Mutating a minibinder against a putative intracellular protease/amidase

The target was a putative intracellular protease/amidase (putative glutaminase) from Mycoplasmatota.

Target sequence: MNLLVITLDGFNDVELTGVLSCLSRSRKVNFTYYNPEKSHVLSQYGTYEINAKTDVNFSEFDAVFIPGGPAAIALRTNQKALNVIREFKNLNKDIYAICDAPNALYETGIIDPEESYSSFPMYQDPIELKLNTGKNRNDNLVTNSNNHLITGRCASAAIDLGLEIIKHNFGEELSEFVSYGMKAK

Starting minibinder sequence: MFSDDDDEDDDALLAYARRLLDTVESIDDYMEDNGVEYNSPEGERLRATRVVASVALYEAAQAFYEKHEGDGGLLAARARFKRRVRAAPR

The two are predicted to dock like this:
């Protein structure tokens, strides 16, 4: 599976590394970091930096992953990145997103009102960002919509999101094998 | 006597944030009151305006926190922003 990873400035460190470490342990996923604006990209907490490609052949990828953090704020108004994700949706390619990224996808119309998804809840300080969440948003750690969309609630969902992606694409046996390697249970 | 320049800068930022918050809330009220379908052409236009306003509101809040978190910490700065935005004149 070839995975495009949209990495805007301020991507959450745990969400990126947790999901991608889980997927890498399956030995069935290759990933490419993409940023339409710049190649040197900084994480939310500054625990690491990445080099992203600013131009890729999108037809080579089977799915797209969007981490949360301040990067999800930037995503809401980044039309180049949004249009890439819309193209994946229009082609029925898989979309994986975590934390505030599913909120950004809903607010911009990429997630339809009928689709179920997990996302970061807005319950701590709604005035600084007024979320517009869909009726089918839920508080599950991970939601598989069974319609090319798999989402995680928050940073601590990163491993569980990775495991659900593996289960979805490669089956339960491989997901359980990776689960033992990531969680020791 | 102290911090008059800071108060004027804060007043402008808070008034701006108030207008953004009012924009977001007005769009939400209008869509609910008129039964605007989320993925209709009108819904798409309203969502686009709302997204821009909500991102700008987030950025105004972050600017306020950066300026004020050294005075009582981030939680205190967030509490001050929340109170003062609601109290700000348009």

All structures and changes in binding described here were computed, not measured.

The first design carried R50K in the binder's second helix, where the arginine hydrogen-bonded to the backbone of target K130 and lay against K130 and N132. It was predicted to bind worse than its parent, the starting sequence. The lysine held no steady contact with the target, suggesting that positive charge could not substitute for arginine's reach and hydrogen-bonding guanidinium group.

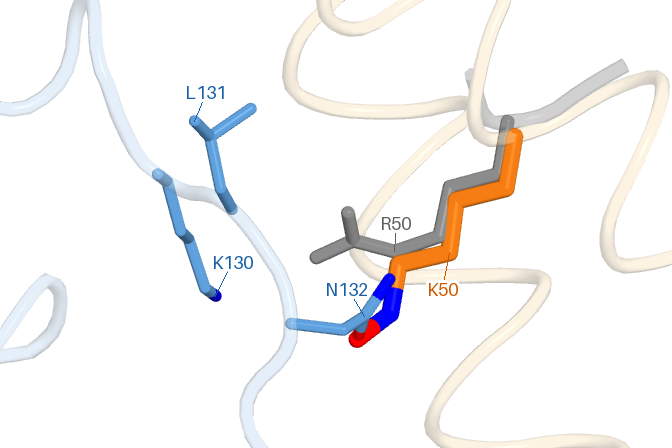
R50K is shown near target K130, L131 and N132, with the old side chain gray, the new one orange and the target residues blue. These views use one predicted model apiece and draw its polar contacts as dashes; the text counts only contacts that most of the models share.

R50E replaced the same arginine, the partner of target K130 and N132, with an acid. The calculation disfavored it. Glutamate found no lasting partner, and binder L21, V24 and E25 lost contacts with target K130. With either charge at position 50 the backbone hydrogen bond had vanished, making it a plausible common cause.

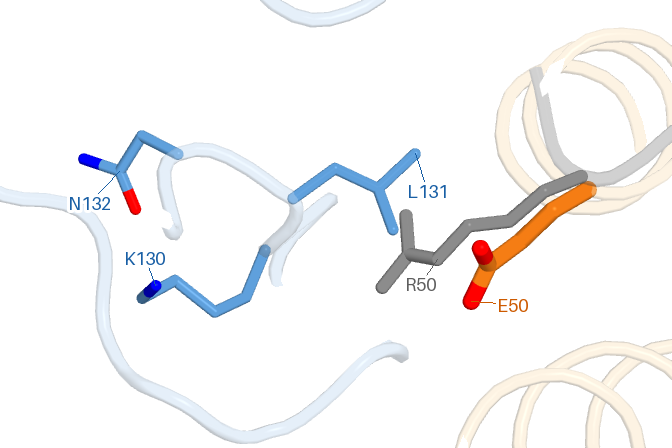
R50E is shown beside target K130, L131 and N132.

Y38H changed a binder loop tyrosine that hydrogen-bonded to the backbone of target Y106 and rested against Y106 and P113. The modelled interface improved, and this design became the parent. Histidine kept those contacts, while new hydrogen bonds joined binder N39 to target D112 and binder R47 to the backbone of target T108. The smaller ring may have let nearby residues settle closer.

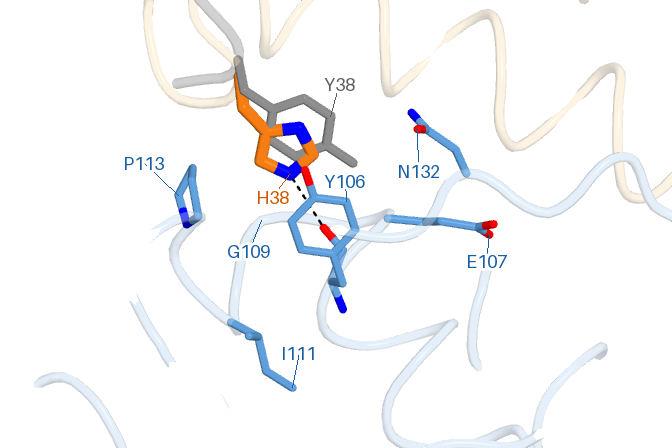
Y38H is shown among target residues including Y106, E107 and P113.

A61L enlarged a second-helix alanine that sat against target E128. The mutation was predicted to be deleterious and was dropped. Despite its size, leucine made no steady target contact, so this spot may suit only a small side chain.

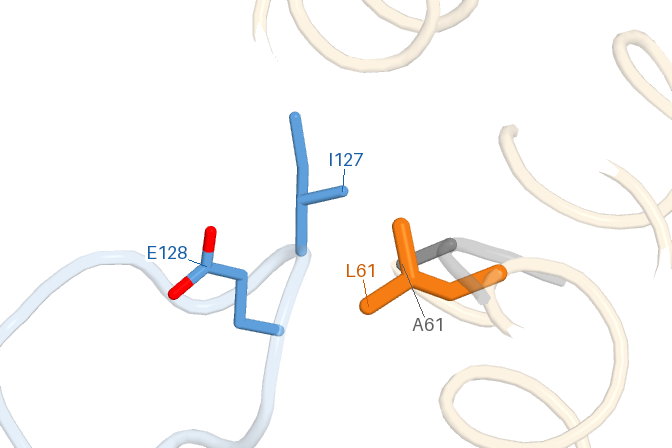
A61L is shown next to target I127 and E128.

The next design combined Y58L and Q62D in the second helix. Y58 touched target I73 and L129 and shared a backbone-to-backbone hydrogen bond with target E128, whereas Q62 had no regular partner. The modelled interface deteriorated. L58 retained only I73, D62 engaged nothing, and binder R78 lost its salt bridge to E128. Losing the broad aromatic surface was a likely cause, though an added acid near E128 could also have contributed.

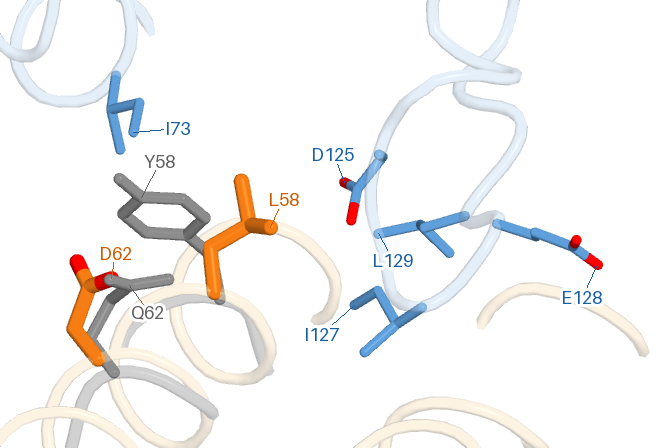
Y58L and Q62D are shown with target residues including I73, E128 and L129.

R47T shortened a second-helix arginine that hydrogen-bonded to the backbone of target E107 and T108. This design was predicted to bind much worse. Threonine only grazed E107, and binder H38 lost both its hydrogen bond to target Y106 and its contact with P113. The long arginine probably anchored this region and helped position the neighboring binder loop.

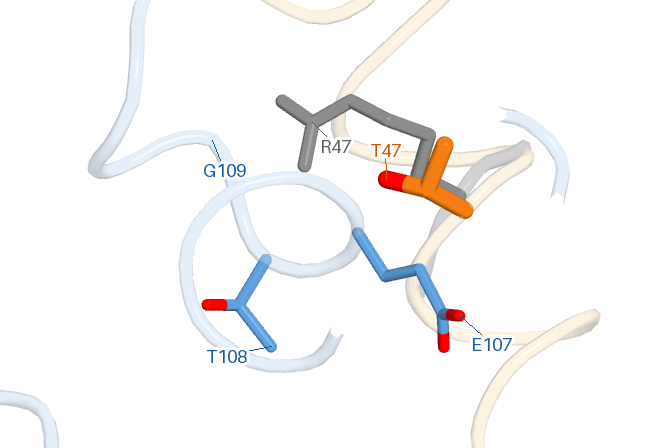
R47T is shown facing target E107, T108 and G109.

R47K was then paired with K82H, altering the same backbone-binding arginine and a third-helix lysine that touched target D125. The calculation strongly disfavored the pair. K47 merely brushed target E107 and G109, H82 met target P126, and binder H38 and N39 lost their hydrogen bonds to the target. The resemblance to R47T pointed to the missing arginine, although K82H was not tested separately.

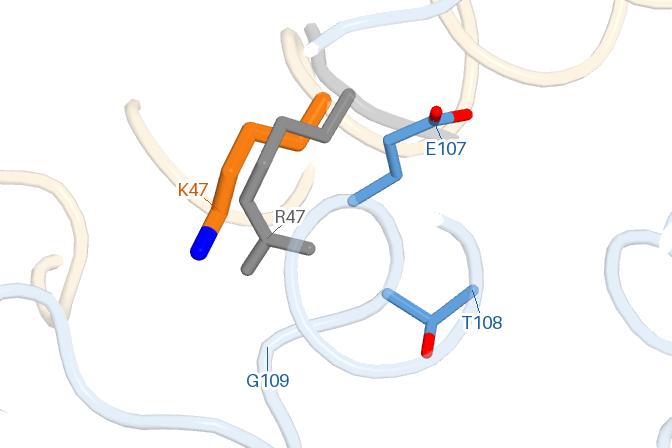
R47K is shown facing target E107, T108 and G109.

H38L put an aliphatic side chain in place of the loop histidine, which touched target Y106 and P113 and bonded to the Y106 backbone. It was predicted to be severely damaging, so the parent kept histidine. Leucine still touched both residues but could not form the hydrogen bond, and the salt bridge from binder R78 to target E128 also disappeared. Hydrophobic contact alone seemed insufficient here.

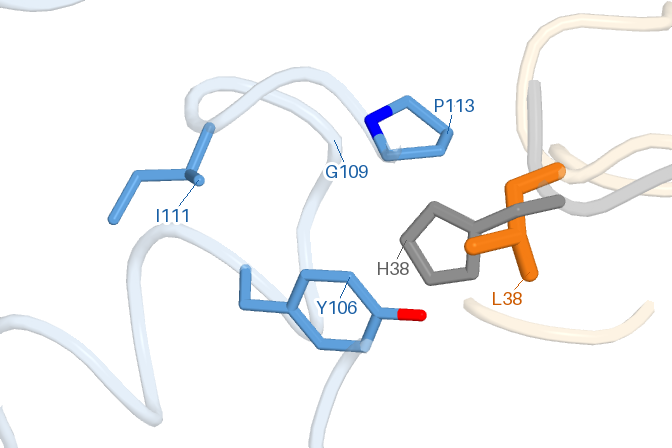
H38L is shown with target Y106, G109, I111 and P113.

R50W and V55L together added bulk to the second helix. In the parent, R50 bonded to the backbone of target K130 and touched N132, while V55 nestled against target I73, R76 and T77. Predicted binding was far worse. The binder could not be placed reliably, leaving no new contacts to interpret. Crowding was possible at either site.

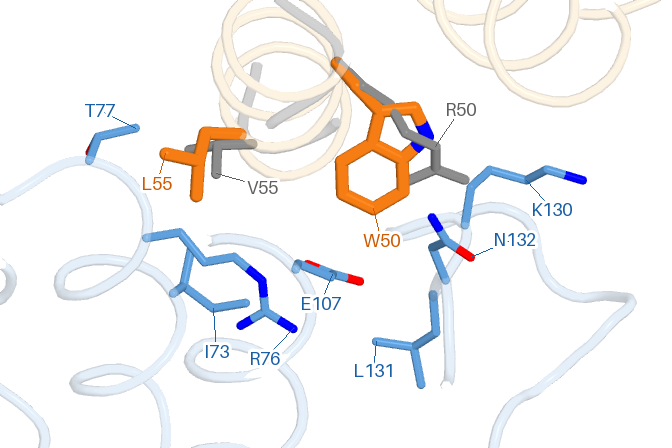
V55L and R50W are laid onto the parent's pose, near target residues including I73, R76, T77, K130 and N132.

Another design joined H38W with L75E. The histidine contacted target Y106 and P113 and bonded to the Y106 backbone, while L75, in the third helix, had no steady target contact. The combination was predicted to be beneficial and became the parent. Tryptophan preserved the hydrogen bond and extended its contacts to target E107 and N132, while E75 remained unengaged. Binder R50 gained a salt bridge to E107 and binder S54 came against target L129, although binder R47 and V51 gave up contacts with E107. A larger ring that could still donate a hydrogen bond was an attractive explanation, but its effect could not be separated from that of L75E.

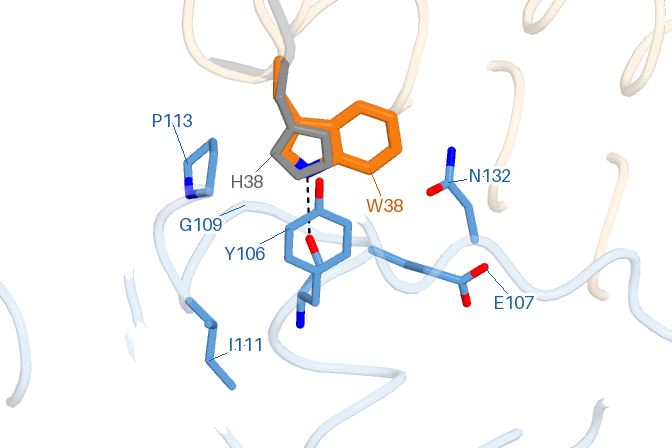
H38W is shown among target residues including Y106, E107, P113 and N132.

N39E changed the adjacent loop asparagine, which hydrogen-bonded to target D112. The modelled interface deteriorated sharply. Glutamate brought a negative charge close to that aspartate, and binder W38, R47 and S54 lost their hydrogen bonds to the target backbone. Repulsion probably shifted the loop and disturbed the fit beyond it.

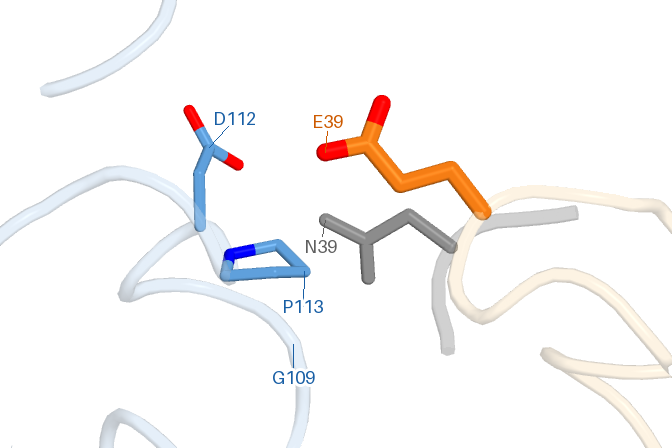
N39E is shown near target G109, D112 and P113.

R47H and V55I came next, both in the second helix. R47 now bonded to the backbone of target T108 while lying near the like-charged target R86, and V55 still sat against target I73, R76 and T77. The pair was predicted to be highly deleterious. No trustworthy arrangement of the complex emerged. Earlier replacements of R47 made it a suspect, but the extra bulk at position 55 could not be cleared.

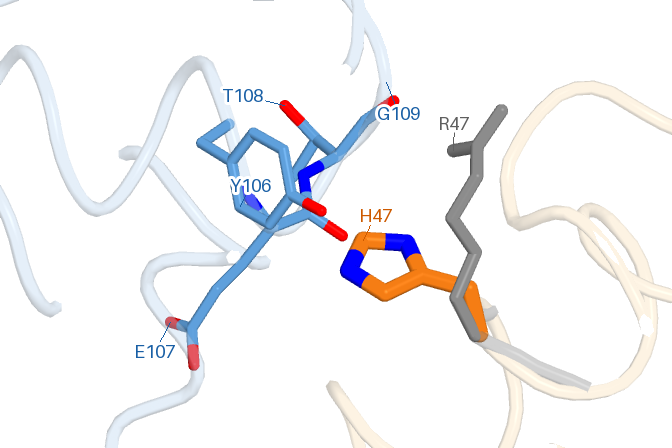
R47H is laid onto the parent's pose beside target Y106, E107, T108 and G109.

R50T was combined with R86E. Binder R50 formed a salt bridge with target E107 and bonded to the K130 backbone, while the binder's own R86, in the third helix, touched target I127 and lay close to the positive K130. This design was heavily disfavored by the calculation. T50 scarcely reached target N132, E86 sat near the negative target D125, and binder S54 lost its hold on target L129. The likely costs were the missing R50 anchor and a charge reversal that merely exchanged one repulsion for another.

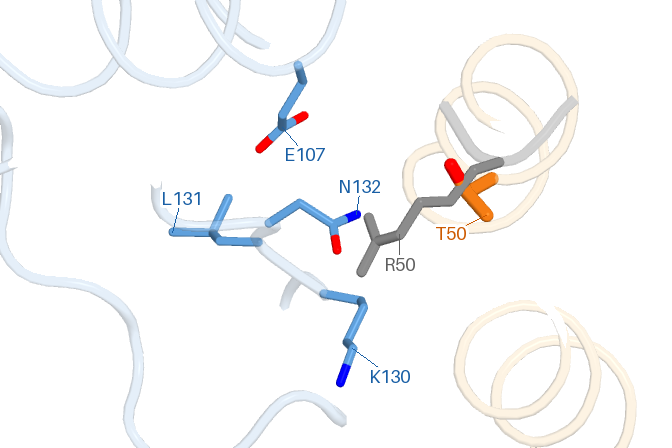
R50T is shown with target E107, K130, L131 and N132.

E25D trimmed a methylene from a first-helix glutamate that lay along target K130 and formed a salt bridge with it. The design was predicted to bind worse. Aspartate kept the salt bridge but lost the close packing, while binder L21 parted from target I127 and binder S54 from target L129. Length therefore appeared to matter even with the charge preserved.

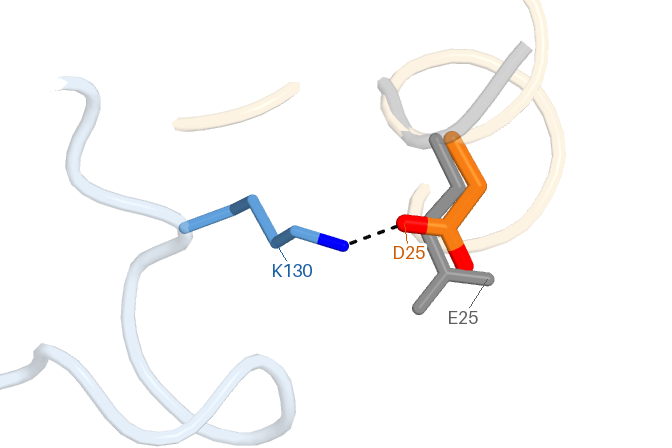
E25D is shown beside target K130.

S54A removed the hydroxyl from a second-helix serine that touched target L129 and hydrogen-bonded to its backbone. The mutation was predicted to be very damaging. Alanine made no persistent contact, and binder W38, R50 and V55 lost their links to target N132, E107 and I73, respectively. The serine's short hydrogen bond may have held the whole helix in register.

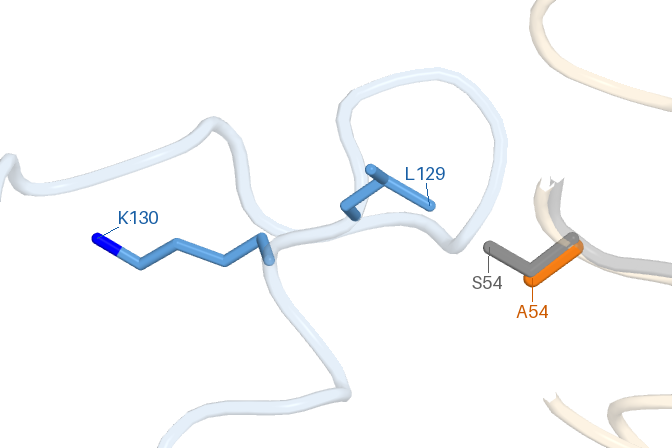
S54A is shown next to target L129 and K130.

E25D was also tried with Y58N. In the parent, E25 paired with target K130, while Y58 covered target I73, E128 and L129 and shared a main-chain hydrogen bond with E128. The modelled interface deteriorated greatly. D25 again kept its salt bridge, but N58 touched only L129, and binder R50 lost its salt bridge to target E107. Since E25D alone had been less harmful, removing the aromatic ring probably added to the loss.

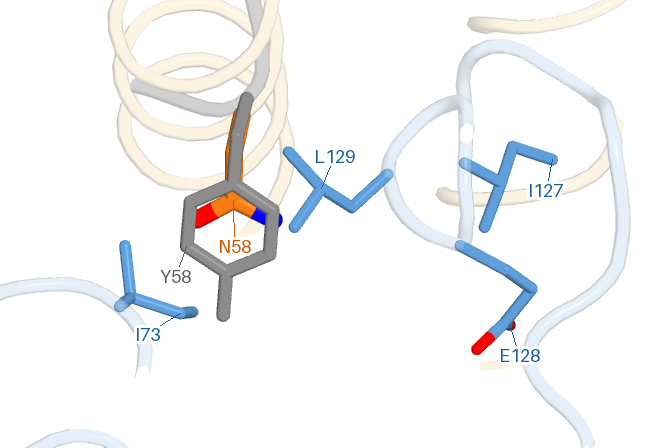
Y58N is shown with target I73, I127, E128 and L129.

The best design overall carried Y38W, reached by way of histidine, and L75E. It was predicted to bind far better than the starting minibinder, and its interface was modelled with confidence.

Final sequence: MFSDDDDEDDDALLAYARRLLDTVESIDDYMEDNGVEWNSPEGERLRATRVVASVALYEAAQAFYEKHEGDGGLEAARARFKRRVRAAPR

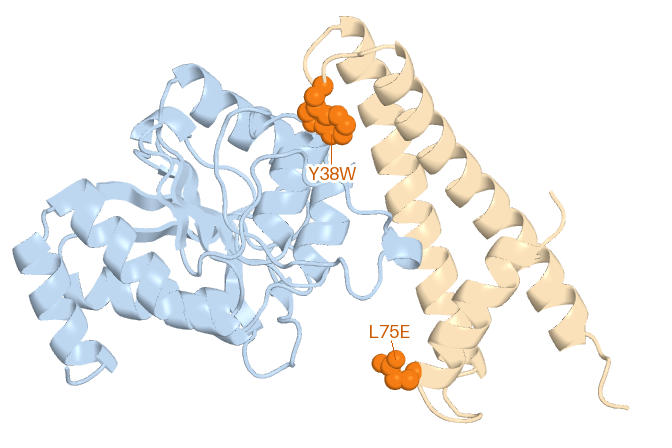
The whole final complex is shown with the target pale blue, the binder pale orange and the side chains changed by Y38W and L75E as orange spheres.

Taken together, the predictions favored a binder whose side chains hydrogen-bonded to this target's backbone: position 38 to target Y106, R47 to T108, R50 to K130 and S54 to L129. Binder position 38 did best with a ring able to donate a hydrogen bond, histidine surpassing tyrosine and tryptophan, alongside L75E, surpassing histidine. Arginine was preferred at 47 and 50, where no design with lysine matched it, serine at 54, and neutral asparagine at 39, facing target D112.

Around those anchors, the favored binder kept aromatic Y58 across target I73, E128 and L129, a small A61 against E128, and the full length of E25 along target K130. Binder V55 stayed against target I73, R76 and T77, though larger residues there were tried only alongside other mutations. The calculations argued against replacing either anchoring arginine, removing the hydrogen-bond donors at 38 or 54, shrinking 25 or 58, enlarging 61, and placing an acid beside target D112.